Student: What is the target, and where does the antibody sit on it?

Tutor: It is acyl-coenzyme A thioesterase THEM4 from Burkholderiales, possibly a single domain. The site covers the end of a helix, the following loop, and neighbouring strands and loops.

Student: Here is the target sequence: MQDRLQVHCFGCGTLNERGLHIKSRWDGGEFVCIWQPGPEHIGFPGYVYGGTIASVVDCHAIWASVSMHCRETAHDLNSGPPPFAVVTGSLRVNYLKPALVAQALELRARIVEHGERKSIVACSVRQGSVECATAEVITVRVKALG

And here is the starting antibody Fv: VH: QVQLQESGPGLVAPSQSLSITCTVSGFSLTDYVVNWVRQPPGKGLEWLGMINGEGTTYYNSALKSRLSISKDNSKSQVFLKMNSLHTDDTARYYCARLKRTALDYWGQGTTLTVSS VL: DIVLTQSPASLSASVGETVTITCRASGNLDNFLAWYQQKQGKSPQLLVYYANKLADGVPSRFSGSGSGTQYSLKINSLQPEDFGSYYCQHHSVETLTFGGGTKLEIK

Computed backbone of the complex, before any changes:
Amino acid sequence: MQDRLQVHCFGCGTLNERGLHIKSRWDGGEFVCIWQPGPEHIGFPGYVYGGTIASVVDCHAIWASVSMHCRETAHDLNSGPPPFAVVTGSLRVNYLKPALVAQALELRARIVEHGERKSIVACSVRQGSVECATAEVITVRVKALG
Amino acid sequence: QVQLQESGPGLVAPSQSLSITCTVSGFSLTDYVVNWVRQPPGKGLEWLGMINGEGTTYYNSALKSRLSISKDNSKSQVFLKMNSLHTDDTARYYCARLKRTALDYWGQGTTLTVSS
Amino acid sequence: DIVLTQSPASLSASVGETVTITCRASGNLDNFLAWYQQKQGKSPQLLVYYANKLADGVPSRFSGSGSGTQYSLKINSLQPEDFGSYYCQHHSVETLTFGGGTKLEIK
Repeated sequence: MQDRLQVHCFGCGTLNERGLHIKSRWDGGEFVCIWQPGPEHIGFPGYVYGGTIASVVDCHAIWASVSMHCRETAHDLNSGPPPFAVVTGSLRVNYLKPALVAQALELRARIVEHGERKSIVACSVRQGSVECATAEVITVRVKALG
Repeated sequence: QVQLQESGPGLVAPSQSLSITCTVSGFSLTDYVVNWVRQPPGKGLEWLGMINGEGTTYYNSALKSRLSISKDNSKSQVFLKMNSLHTDDTARYYCARLKRTALDYWGQGTTLTVSS
Repeated sequence: DIVLTQSPASLSASVGETVTITCRASGNLDNFLAWYQQKQGKSPQLLVYYANKLADGVPSRFSGSGSGTQYSLKINSLQPEDFGSYYCQHHSVETLTFGGGTKLEIK
């Protein structure tokens, strides 16, 4: 989904060579991202830095909300950027188990509440059967800045 | 309070053109998508097309060659044009607002009869 | 293009009964499905959006369920005002599609 826009976002931007380059898609009622950490994302040796997990969650949740707003406004991302932006209002991450750097993260997000401007997005972060983190993200739709 | 109201010619001969106006109140056409839907007598609902806040239009692929949707944001009006009418185009025509991926408000509809 | 197939096409039921109407899709809807009620001679009215969310003012005896390609509308404890036609609908960014409808008649 993120590949349809050419932006410099750290989380998903195709133009940011040092970014995380997350890719997300809908799978039923869940918004899914599979993302492989690299050696630059380490906190303790062998484990993913908690701030990296928060960054992937934040961007993934924003794109869940962007996807819903595009659908509701009949905006085709292939035609260019939408006339709105979505920003993070709050991000709460609960870290449950360490995440291994050698394994991909699977993020699954659900939109719990979707208003005209605010959305509440719940997200789980897993590696196989292990739930590494859960999160709640409040997103806010704003006017595009230019 | 959100309202939509259709107005049209009522009776039109085959091969002529239809023009129906949807007048809206209680919301801005720059903020919401408006859809056109028709219902032939005794039959189901058929989507015709829509126009988004930016003015981009999408059409039912089976009818696309005969349809044109436009709007005037300052007058709060959406327009449906359909060319080359057939008797099969006899139906009640509705406009409806899109919100939360569903049509939350509908006009009362206007009946078009295509008869020679 | 997504095709929505409703079943049954018609049914008769008594007041107080529970009925279920189904909508099958030719492809995954990702829960972007709505249900409408249309009474004779009236405009359709929204009942359910996002597969299972009740629209404002809709009685709790209505409920939507399903995922993927199969969805249902359930009406518990049928009331006299519930008879009429029911439609499912899917919206994607560029298209909107209705099911063929289900006519509910009171015995």

Tutor: Numbering runs sequentially along each chain. Antibody residues are marked heavy or light, and all others belong to the target. Every structure and outcome here is a computer prediction, not a laboratory measurement.

Student: What does light p.Glu94Lys, in CDR-L3, do?

Tutor: It is predicted to strengthen binding. Light Glu94 sits near the like-charged Asp76, whereas lysine packs against it and forms a salt bridge. Turning repulsion into attraction probably outweighs the hydrogen bond that heavy Tyr58 loses to Ala74. This design becomes the current lead.

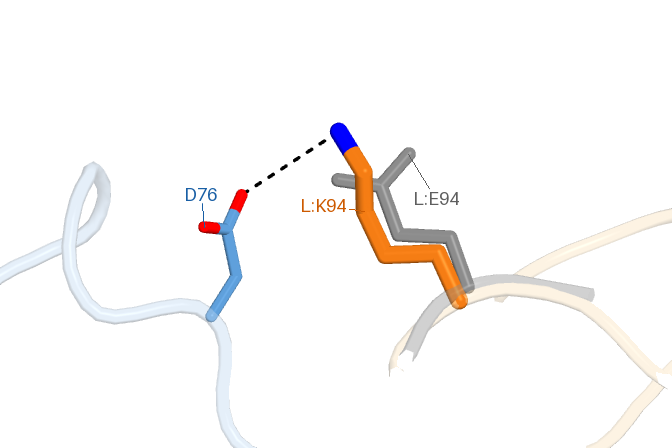
Light p.Glu94Lys beside Asp76, with the old side chain gray, the new one orange and target residues blue. Here and below, any dashes link polar atoms that lie close in one sampled model; only those that persist from model to model count as bonds in the text.

Student: And heavy p.Asp31Tyr/p.Gly53Leu/p.Thr101Ser with light p.His91Tyr?

Tutor: Computed binding goes up, and all four carry forward. Two previously idle positions engage: heavy Tyr31 in CDR-H1 lies against Glu116 and Arg141, and heavy Leu53 in CDR-H2 against Thr73. In CDR-H3, heavy Ser101 hydrogen-bonds to Arg71 where threonine packed, while light Tyr91 in CDR-L3 keeps histidine's contacts with Arg71. The added contact surface may help, but no single substitution can be credited.

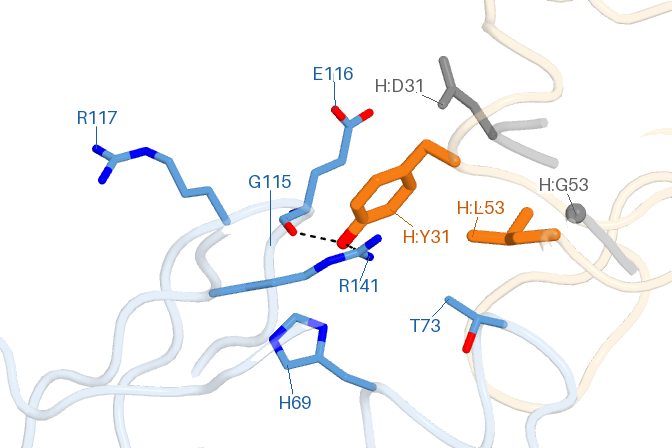
Heavy p.Asp31Tyr/p.Gly53Leu with Thr73, Glu116 and Arg141.

Student: What about heavy p.Tyr32Ile, in CDR-H1?

Tutor: It ranks lower than the current lead. Tyrosine packs against Glu116 and hydrogen-bonds to it, but isoleucine makes no lasting contact. A short, nonpolar side chain seems a poor partner for that carboxylate.

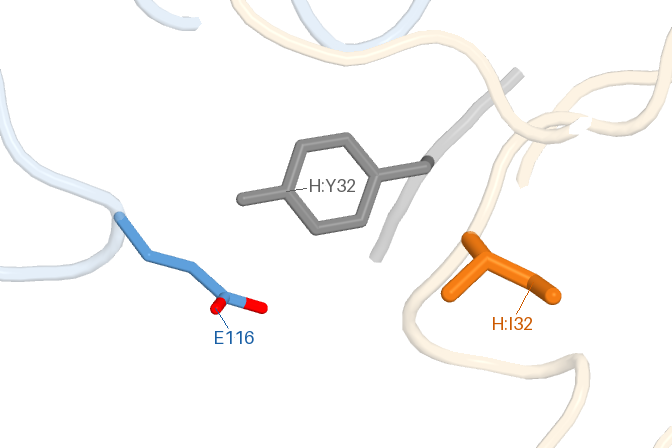
Heavy p.Tyr32Ile near Glu116.

Student: How does heavy p.Lys99Leu, in CDR-H3, fare?

Tutor: It is predicted to weaken binding. Both residues only graze Glu72, so the contacts do not explain this. Losing a positive charge near acidic residues might matter, since heavy Lys99 pairs with Glu116 in the starting design.

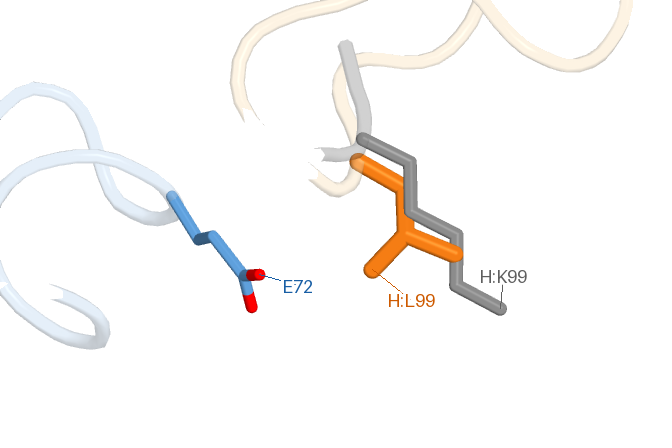
Heavy p.Lys99Leu near Glu72.

Student: And its neighbour, heavy p.Arg100Gln?

Tutor: It is predicted to be tolerated, with no real change in rank, so the current lead stays. Either residue hydrogen-bonds to Glu72 through its backbone, which suggests the side chain matters little.

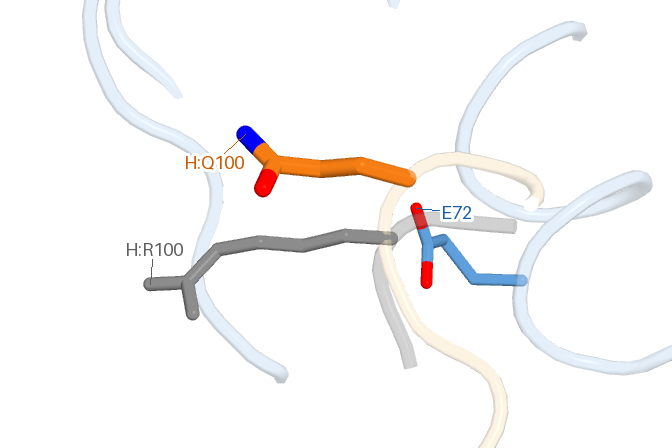
Heavy p.Arg100Gln beside Glu72.

Student: What happens with heavy p.Tyr32Asn/p.Asn52Phe and light p.Phe32Leu/p.Tyr50Lys?

Tutor: Computed binding goes down sharply, and the antibody cannot be placed reliably, so its new contacts are unknown. In the current lead, heavy Tyr32 holds Glu116, and heavy Asn52 in CDR-H2 hydrogen-bonds to the Ala74 backbone. Light Phe32 in CDR-L1 covers Trp26, Met68 and Arg71, and light Tyr50 in CDR-L2 touches Met68. Disturbing all these together may be too much.

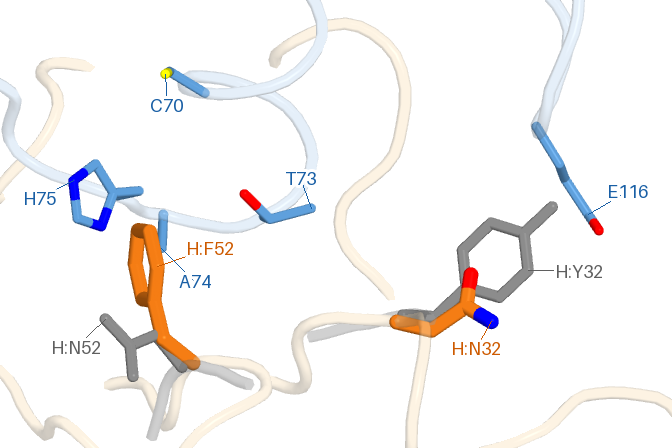
Heavy p.Tyr32Asn/p.Asn52Phe laid onto the earlier design's pose, with Thr73, Ala74, His75 and Glu116.

Student: What of heavy p.Tyr31Phe/p.Tyr32Trp with light p.Asn31Tyr/p.Phe32Asp?

Tutor: This design ranks lower. Heavy Phe31 keeps Arg141 but trades Glu116 for Arg117, and heavy Trp32 preserves tyrosine's contacts with Glu116. In CDR-L1, light Tyr31 loses asparagine's contact with Gly28, and light Asp32 hardly reaches Arg71, giving up the ring's packing. The light-chain losses are plausible causes, though neither is isolated.

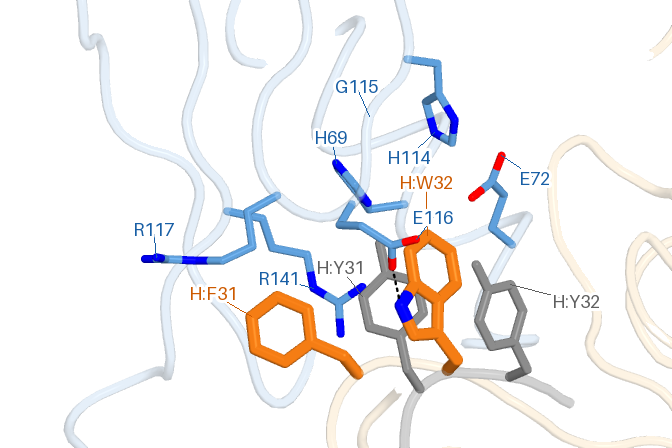
Heavy p.Tyr31Phe/p.Tyr32Trp with Glu116, Arg117 and Arg141.

Student: And heavy p.Tyr31Leu/p.Leu98Arg/p.Ser101Thr with light p.Tyr50Asn?

Tutor: The set is predicted to be damaging. Heavy Arg98 in CDR-H3 gains hydrogen bonds to the backbone of Arg71 and Glu72, which leucine only brushes. However, heavy Leu31 loses Arg141, heavy Thr101 drops the hydrogen bond to Arg71, and light Asn50 leaves Met68. Together the losses apparently outweigh the gain.

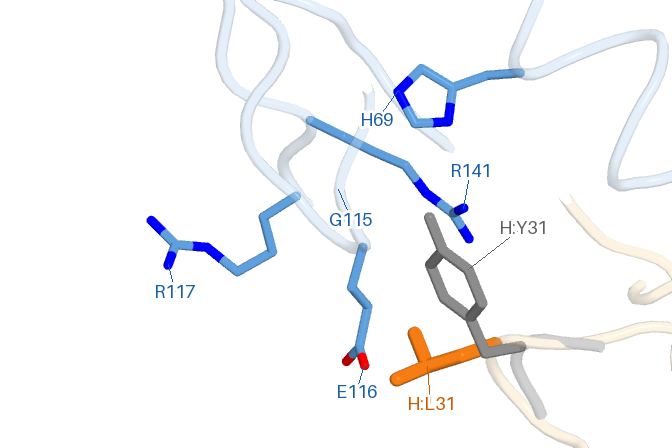
Heavy p.Tyr31Leu with Glu116 and Arg141.

Student: What does light p.Tyr91Met do?

Tutor: It is predicted to weaken binding greatly. Methionine keeps a hydrogen bond from its own backbone to Arg71, but loses the packing and the bond to that residue's backbone. Heavy Ser101 and light Val93 also let go of Arg71. A flexible chain seems unable to replace a flat, polar ring here.

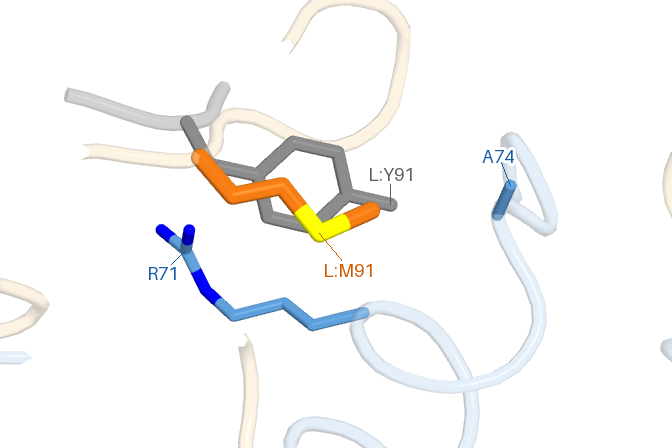
Light p.Tyr91Met with Arg71 and Ala74.

Student: How about light p.Phe32Ile?

Tutor: It is predicted to be advantageous, and this design becomes the current lead. Isoleucine still packs against Arg71 but gives up Trp26 and Met68. Elsewhere, heavy Leu53 gains Phe84, while heavy Ser101 and light Tyr91 each lose a hydrogen bond to Arg71. The contacts do not readily explain the gain; perhaps the smaller side chain lets the antibody settle differently.

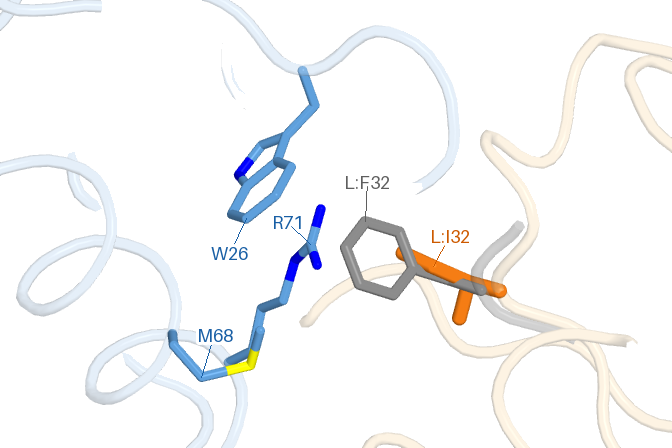
Light p.Phe32Ile with Trp26, Met68 and Arg71.

Student: What follows from heavy p.Ser101Tyr?

Tutor: Computed binding goes down steeply. Serine now only skims Arg71 and Glu72. Tyrosine packs against both, but heavy Tyr31 loses the packing it has in the current lead against His69, Glu72 and Thr73. The bulky ring probably pushes the antibody out of position.

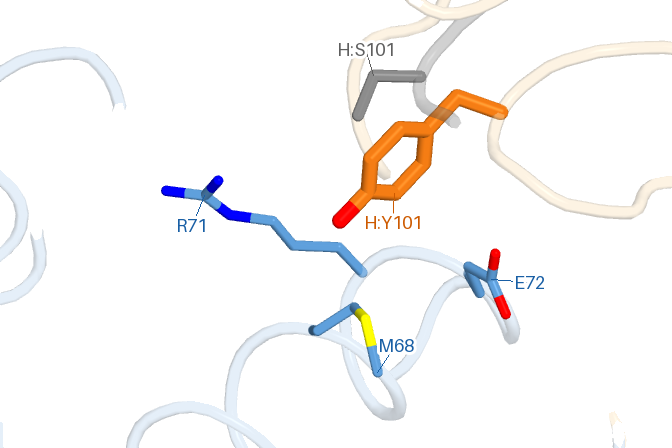
Heavy p.Ser101Tyr with Met68, Arg71 and Glu72.

Student: And heavy p.Leu53Val with light p.Asp30Arg/p.Tyr50Trp/p.Tyr91Phe?

Tutor: The design ranks lower. Heavy Val53 still touches Thr73 but loses leucine's backbone hydrogen bond there and its reach to Pro83 and Phe84. Light Arg30 in CDR-L1 drops aspartate's hydrogen bond to the Gly28 backbone. Light Phe91 packs against Arg71 and Ala74 but, lacking a hydroxyl, makes no bond to the Arg71 backbone. Light Trp50 contacts Met68 more fully, apparently without making up for these losses.

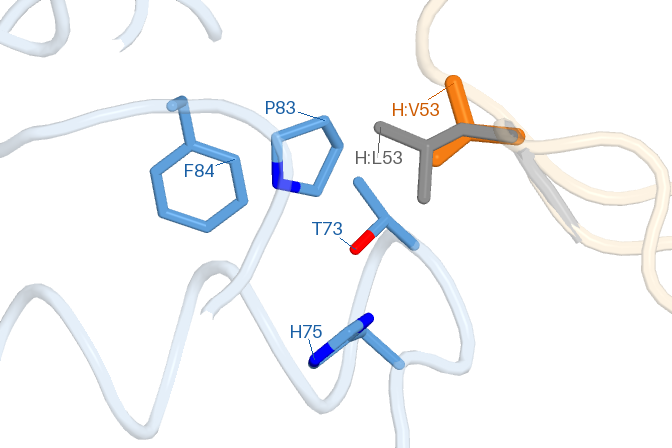
Heavy p.Leu53Val with Thr73, Pro83 and Phe84.

Student: What about heavy p.Tyr31Asp/p.Leu53Gly with light p.Asn31Gly/p.Ile32Phe?

Tutor: This combination is predicted to weaken binding. Heavy Asp31 and Gly53, both starting residues, make no stable contacts, abandoning the surface from His69 to Arg141 and the patch around Phe84. Light Gly31 loses Gly28, while light Phe32 regains Met68. The result fits a role for the larger heavy-chain residues, although light Phe32 is already known to rank below isoleucine.

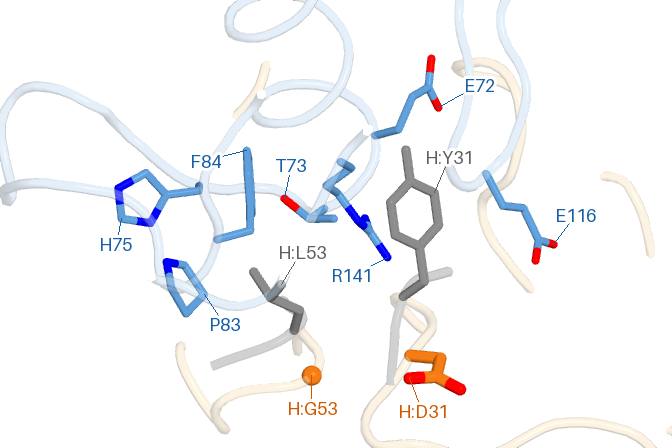
Heavy p.Tyr31Asp/p.Leu53Gly with Thr73, Pro83, Phe84, Glu116 and Arg141.

Student: How does heavy p.Tyr32Lys compare?

Tutor: It is predicted to be tolerated, ranking about level with the current lead, which stays. A salt bridge to Glu116 replaces tyrosine's packing, and heavy Leu53 slips off Phe84. Given the isoleucine result, this position seems to need a side chain that can reach and engage Glu116.

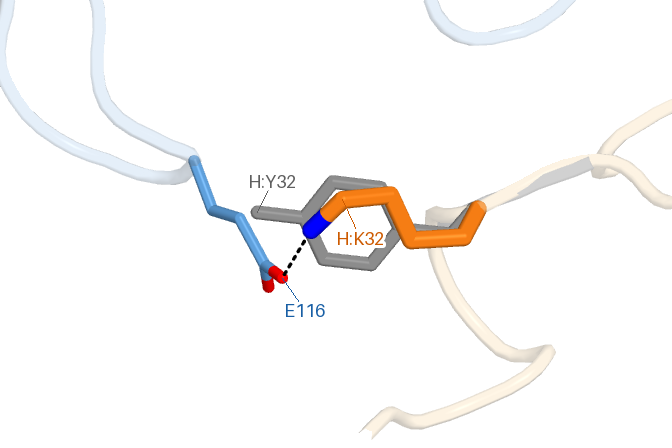
Heavy p.Tyr32Lys beside Glu116.

Student: And light p.Tyr91Asp?

Tutor: It is predicted to be severely damaging. Aspartate still touches Arg71 and hydrogen-bonds to it through its own backbone, but forms no salt bridge and loses tyrosine's bond to the Arg71 backbone. Heavy Tyr31 also shifts from His69 and Glu72 toward Arg117. As with methionine, losing the ring and that bond seems costly.

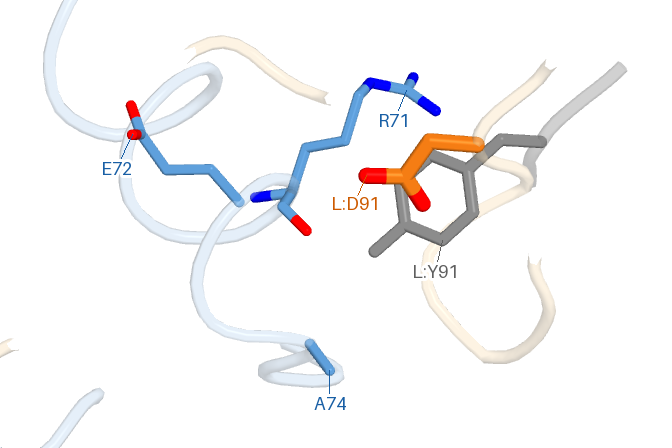
Light p.Tyr91Asp with Arg71, Glu72 and Ala74.

Student: Which design is best overall?

Tutor: The one carrying heavy p.Asp31Tyr/p.Gly53Leu/p.Thr101Ser and light p.Phe32Ile/p.His91Tyr/p.Glu94Lys. It ranks far higher than the start, and its interface is confidently predicted.

Its sequence is: VH: QVQLQESGPGLVAPSQSLSITCTVSGFSLTYYVVNWVRQPPGKGLEWLGMINLEGTTYYNSALKSRLSISKDNSKSQVFLKMNSLHTDDTARYYCARLKRSALDYWGQGTTLTVSS VL: DIVLTQSPASLSASVGETVTITCRASGNLDNILAWYQQKQGKSPQLLVYYANKLADGVPSRFSGSGSGTQYSLKINSLQPEDFGSYYCQHYSVKTLTFGGGTKLEIK

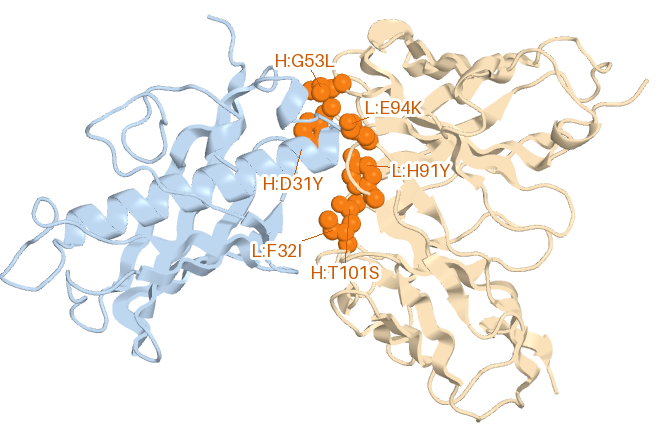
The final complex, with the target pale blue, the antibody pale orange and side chains that differ from the start as orange spheres.

Student: So what does this target want from a binder?

Tutor: The predictions favor a close hold on the stretch from Arg71 to Asp76. That means a tyrosine at light 91 to pack against Arg71 and bond to its backbone, isoleucine over phenylalanine at light 32, and a positive charge at light 94 facing Asp76. Heavy Asn52 and Glu54 supply hydrogen bonds to Ala74 and His75.

They also favor tyrosine at heavy 31, spanning His69 to Arg141, and leucine at heavy 53, against Thr73, Pro83 and Phe84, though both are judged only in combinations. Glu116 suits tyrosine or lysine at heavy 32. Heavy 99 does better as lysine, and heavy 101 as a small residue.

The choices to avoid, on these predictions, are methionine or aspartate at light 91, glutamate at light 94, isoleucine at heavy 32, leucine at heavy 99 and a bulky ring at heavy 101.